User: How can an antibody grip a surface that mixes acidic and basic side chains with exposed backbone and small nonpolar patches? The site is on transcription elongation factor Spt5 from Euryarchaeota.

Target: MGIYAVKTTASQETTVADMLADRDNPGVLSALVPSDVTAYVLVEAEDENAVDRAIDRIPHAHSMVEGQTSMQEVEHFLTPKPSVSGVNEGDVVEIISGPFKGEKARIKRIDESSEEVTVELHESTVPIPVTVRGDHIRVLDSEER

Starting Fv: VH: QVQLQESGPGLVAPSQSLSITCTVSGFSLTSSYVNWVRQPPGKGLEWLGMIDFDGDTGYNSALKSRLSISKDNSKSQVFLKMNSLHTDDTARYYCARKKFGALWYWGQGTTVTVSS VL: DIVLTQSPASLSASVGETVTITCRASGNVYNRLAWYQQKQGKSPQLLVYYGSNLADGVPSRFSGSGSGTQYSLKINSLQPDDFGSYYCQHGYDNTYTFGGGTKLEIK

Model: It must match charges locally, supply hydrogen bonds and cover the nonpolar spots. All structures and binding effects here are computed, not measured. Numbering is sequential along each chain, not an antibody scheme.

User: In the first trial, is the effect of heavy Arg97Gly + light Leu54Phe on affinity positive, negative or null?

Model: About null, as predicted, so the start remains the parent sequence. Heavy Arg97 in CDR-H3 gives up a hydrogen bond to target Asn49, suggesting that bond is dispensable. Light position 54 makes no lasting contact either way.

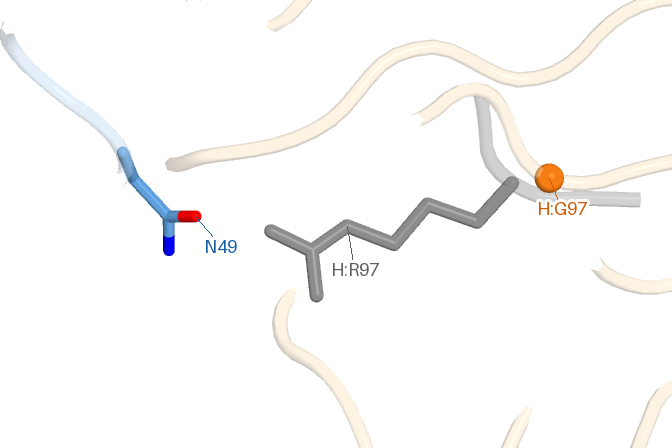
Heavy Arg97Gly near target Asn49, with the old side chain gray, the new orange and target residues blue. Throughout, dashed lines are the polar contacts of just the one model drawn; the description keeps to bonds found in a majority of the models.

User: Does heavy Tyr33Lys + light Asp93Asn tighten or loosen the modelled complex?

Model: It loosens the modelled complex. Both original residues only graze the target. Heavy Lys33 gains a salt bridge to target Asp56, and light Asn93 a hydrogen bond to target Arg57, so the contacts do not explain the loss.

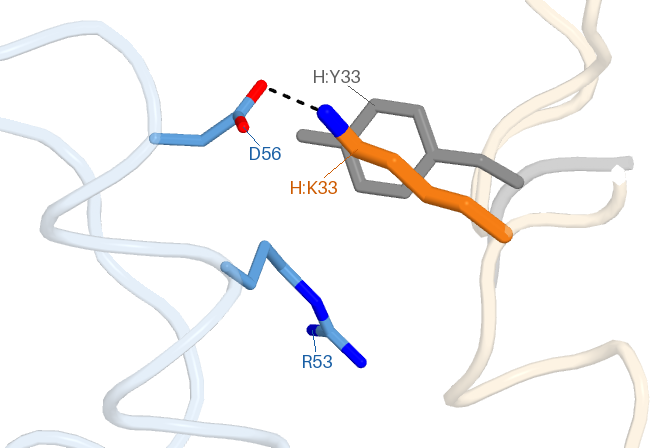
Heavy Tyr33Lys near target Arg53 and Asp56.

User: Which way does binding move with light Tyr30Leu + light Tyr49Arg?

Model: Downward, in the prediction. Light Leu30 in CDR-L1 still rests against target Pro59, and light framework position 49 has no stable contact before or after. An aromatic ring may suit this loop better, but either swap could be responsible.

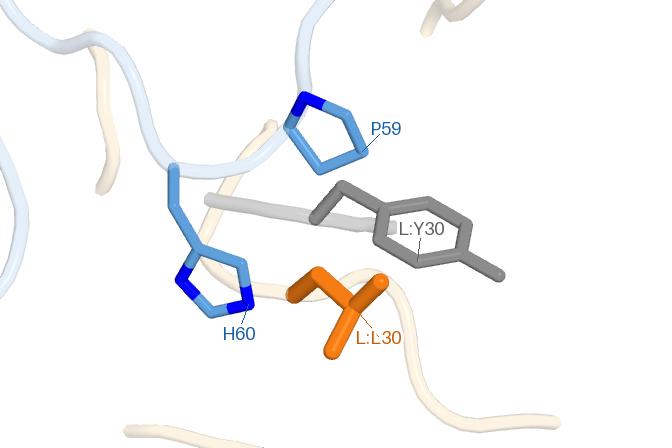
Light Tyr30Leu near target Pro59 and His60, with the old binder laid onto the new pose.

User: Should heavy Lys99Arg + light Tyr50Ile + light Leu54Ala keep, gain or lose binding?

Model: It is expected to lose a great deal, and cannot be placed reliably on the target. Light Tyr50 in CDR-L2 normally lies against target His62 and Ser63, while the other two positions contact little or nothing. Losing its ring is a plausible, unproven cause.

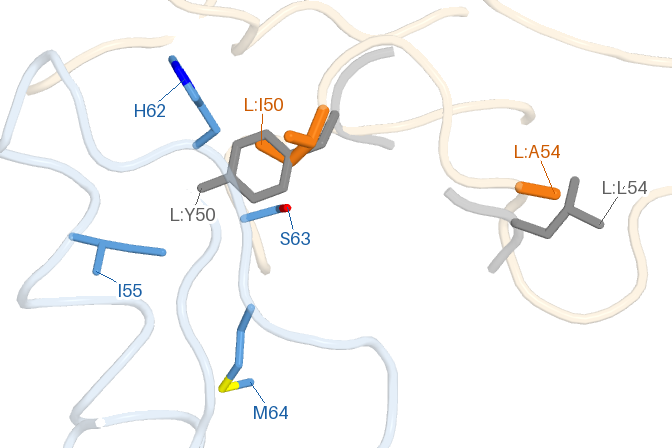
Light Tyr50Ile + light Leu54Ala with target His62, Ser63 and Met64.

User: Is heavy Ser31Lys + light Arg32Ser a poorer binder than the parent sequence?

Model: Yes, far poorer by prediction, with no dependable pose. In the parent sequence, heavy Ser31 makes a backbone hydrogen bond to target Arg53, and light Arg32 bonds to the backbone of target Ile55, Asp56 and Ala61. Serine is probably too short to replace that arginine network, though the added lysine may also matter.

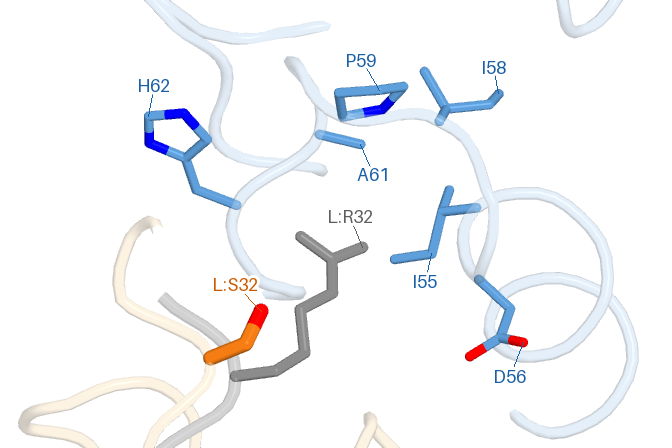
Light Arg32Ser near target Ile55, Asp56 and Ala61, with the variant laid onto the earlier pose.

User: Is the effect of heavy Arg97Asp + light Asp56Ser positive, negative or null?

Model: Roughly null for computed affinity. Heavy position 97 again loses its bond to target Asn49, while light Ser56 removes a negative charge near target Glu66. Either both changes matter little or they cancel.

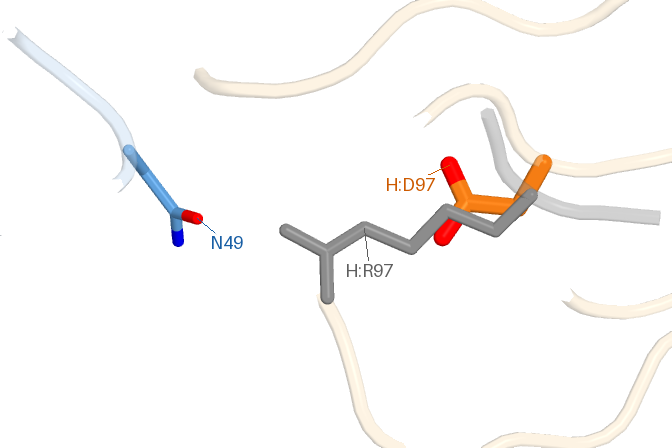
Heavy Arg97Asp near target Asn49.

User: Does heavy Ser31Thr + light Asn31Lys + light Asp56Leu tighten or loosen the complex?

Model: Neither; modelled binding is about the same, and the parent sequence stays. Heavy Thr31 keeps the backbone bond to target Arg53 and adds packing. Light Lys31 leans on target His62 instead of bonding to its backbone. Light Leu56 removes the like charge near target Glu66, and light Arg32 gains a bond to target Pro59's backbone, without net benefit.

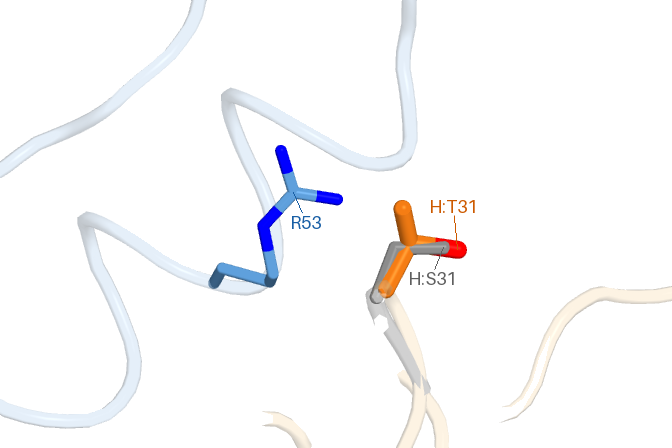
Heavy Ser31Thr near target Arg53.

User: Where does binding go with heavy Gly101Ser + light Asn31Asp + light Asn94Gln?

Model: Predicted binding goes up, and this becomes the parent sequence. Light Asp31 trades a bond to target His62's backbone for hydrogen bonding and packing with that histidine. At two previously idle positions, light Gln94 makes a backbone hydrogen bond to target Asp56 and lies against target Arg57, while heavy Ser101 brushes target Asp52 and Asp56.

Elsewhere, heavy Lys98 gains a salt bridge to target Asp52, heavy Phe100 reaches target Glu66, and light Tyr30 reaches target His60. The broader fit may explain the gain, but no single swap can claim it.

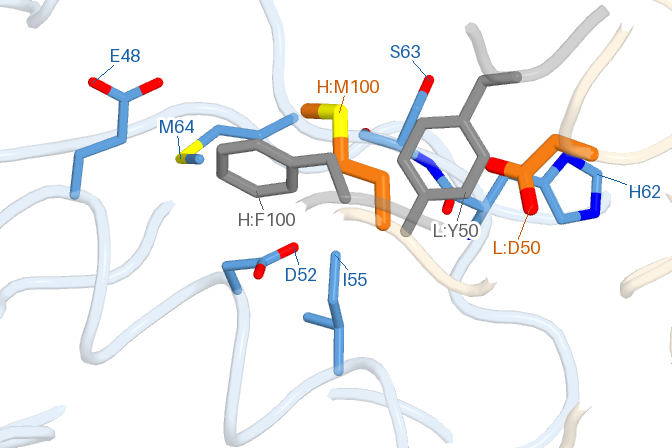
Heavy Phe100Met + light Tyr50Asp near target Glu48, Asp52, His62 and Met64.

User: Before building on that, consider the trial that precedes it, made from the starting sequence. Should heavy Ser31Leu + heavy Phe100Met + light Tyr50Asp keep, gain or lose binding?

Model: It is expected to lose heavily, with no trustworthy pose. Two rings disappear: heavy Phe100 against target Glu48, Asp52 and Met64, and light Tyr50 against target His62 and Ser63. Lost packing is a likely cause, though heavy Leu31 may contribute. Only heavy Gly101Ser + light Asn31Asp + light Asn94Gln is carried forward.

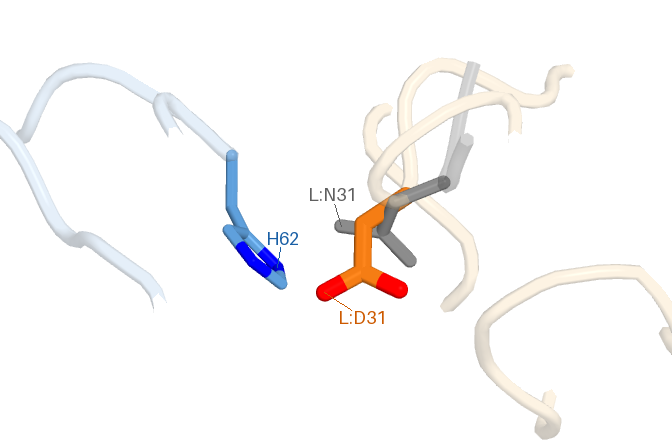
Light Asn31Asp near target His62.

User: Is heavy Asp54Trp + light Gly91Asn a poorer binder than that new parent sequence?

Model: Yes, it is predicted to be poorer. Heavy position 54 in CDR-H2 exchanges a salt bridge with target Arg53 for contact with target Pro26, while light position 91 still only skims target Asp56. Heavy Lys98 loses its bridge to target Asp52. New bridges to target Arg57 and Lys7 apparently do not compensate.

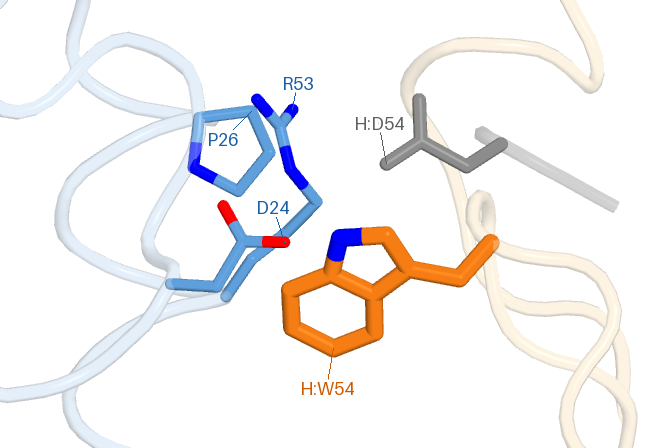
Heavy Asp54Trp near target Asp24, Pro26 and Arg53.

User: Is the effect of heavy Phe100Trp + light Tyr30His positive, negative or null?

Model: Negative for predicted affinity. Heavy Trp100 keeps the backbone bond to target Asp52, but its packing shifts from target Met64 and Glu66 toward Val51 and Ile55. Light His30 retains target Pro59 but loses His60. Ring size may matter at both positions.

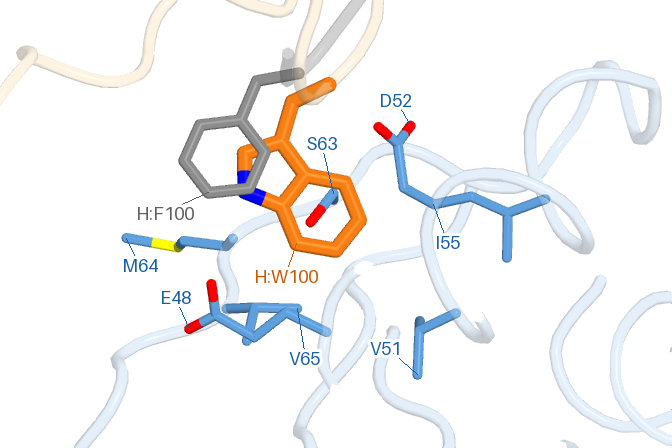
Heavy Phe100Trp near target Glu48, Val51, Asp52, Ile55 and Met64.

User: Does heavy Phe100Lys + light Arg32Leu tighten or loosen the complex?

Model: It greatly loosens the modelled complex, leaving the pose uncertain. Lysine lacks the flat face that heavy Phe100 sets against target Met64, and leucine's side chain cannot donate light Arg32's hydrogen bonds. Either loss could be decisive.

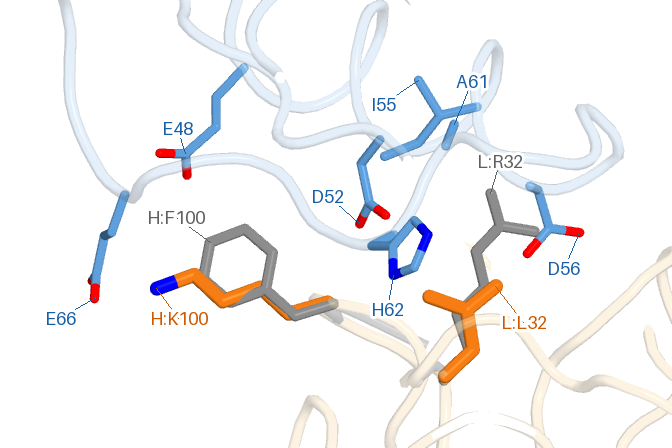
Light Arg32Leu + heavy Phe100Lys near target Glu48, Asp52, Ile55 and Asp56, with the variant laid onto the earlier pose.

User: Which way does binding move with heavy Phe100Leu + light Tyr96Trp?

Model: Downward, as computed. Heavy Leu100 keeps the backbone bond to target Asp52 but loses the packing against target Glu48, Met64 and Glu66. Light Trp96 loses tyrosine's hydrogen bond to target Asp56. New bonds from heavy Tyr33 and light Tyr92 seem insufficient to make up for this.

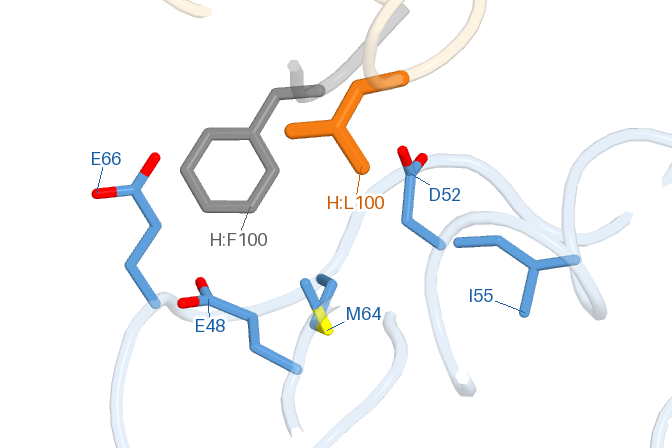
Heavy Phe100Leu near target Glu48, Asp52, Met64 and Glu66.

User: Should light Tyr30Trp + light Tyr92Gln keep, gain or lose binding?

Model: It is expected to gain a great deal, and becomes the parent sequence. Light position 30 moves from target Pro59 and His60 onto His62. Light Gln92 in CDR-L3 replaces glancing contacts with a hydrogen bond to target Ile58's backbone. Heavy Asp52 and Phe53 also engage target Arg57, although some polar contacts go, including light Asp31's bond to target His62. The broad indole and flexible amide may seat the antibody better, but their shares are unknown.

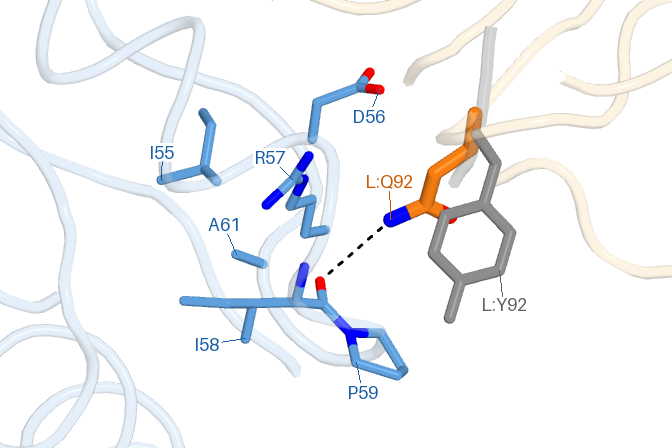
Light Tyr92Gln near target Asp56, Arg57, Ile58 and Pro59.

User: Is heavy Tyr33Phe + heavy Asp52Arg + light Arg32Lys a poorer binder than the parent sequence?

Model: Yes, poorer in the prediction. Heavy Arg52 turns a salt bridge with target Arg57 into a meeting of like charges. Heavy Phe33 keeps target Arg53 but loses Asp56. Light Lys32 still bonds to the target backbone, but lacks arginine's bridge to target Asp56 and packing against His62. All three may contribute.

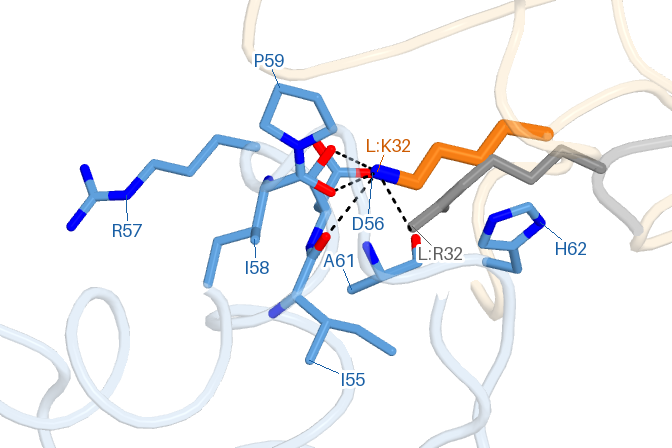
Light Arg32Lys near target Ile55, Asp56, Ile58 and Ala61.

User: Which design is best overall?

Model: The one carrying heavy Gly101Ser + light Tyr30Trp + light Asn31Asp + light Tyr92Gln + light Asn94Gln. It is predicted to bind far better than the start, with a confidently modelled interface.

Final design: VH: QVQLQESGPGLVAPSQSLSITCTVSGFSLTSSYVNWVRQPPGKGLEWLGMIDFDGDTGYNSALKSRLSISKDNSKSQVFLKMNSLHTDDTARYYCARKKFSALWYWGQGTTVTVSS VL: DIVLTQSPASLSASVGETVTITCRASGNVWDRLAWYQQKQGKSPQLLVYYGSNLADGVPSRFSGSGSGTQYSLKINSLQPDDFGSYYCQHGQDQTYTFGGGTKLEIK

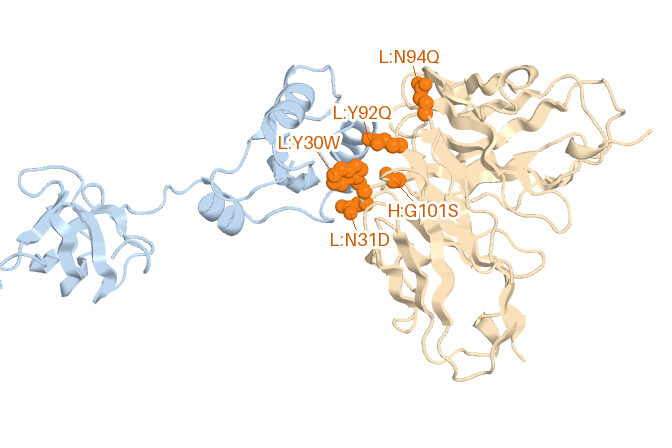
The whole final complex, with the target pale blue, the binder pale orange and side chains that differ from the start as orange spheres.

User: What does this target want from a binder?

Model: The swaps come in groups, so each preference is an inference. The predictions favor phenylalanine at heavy 100 and tyrosine at light 50 around target Met64, and arginine at light 32 to bind the target backbone and Asp56. They also favor a large aromatic at light 30 against target His62, together with glutamine at light 92 reaching the backbone.

The favored charges pair locally: heavy Asp52 and Asp54 with target Arg57, heavy Lys98 with target Asp56, and light Asp31 with target Lys7. Heavy 97 and light 56 appear tolerant. The predictions disfavor replacing heavy Phe100, heavy Tyr33, light Arg32 or light Tyr50, shrinking light 30, and removing or reversing the CDR-H2 acids that face the target's arginines.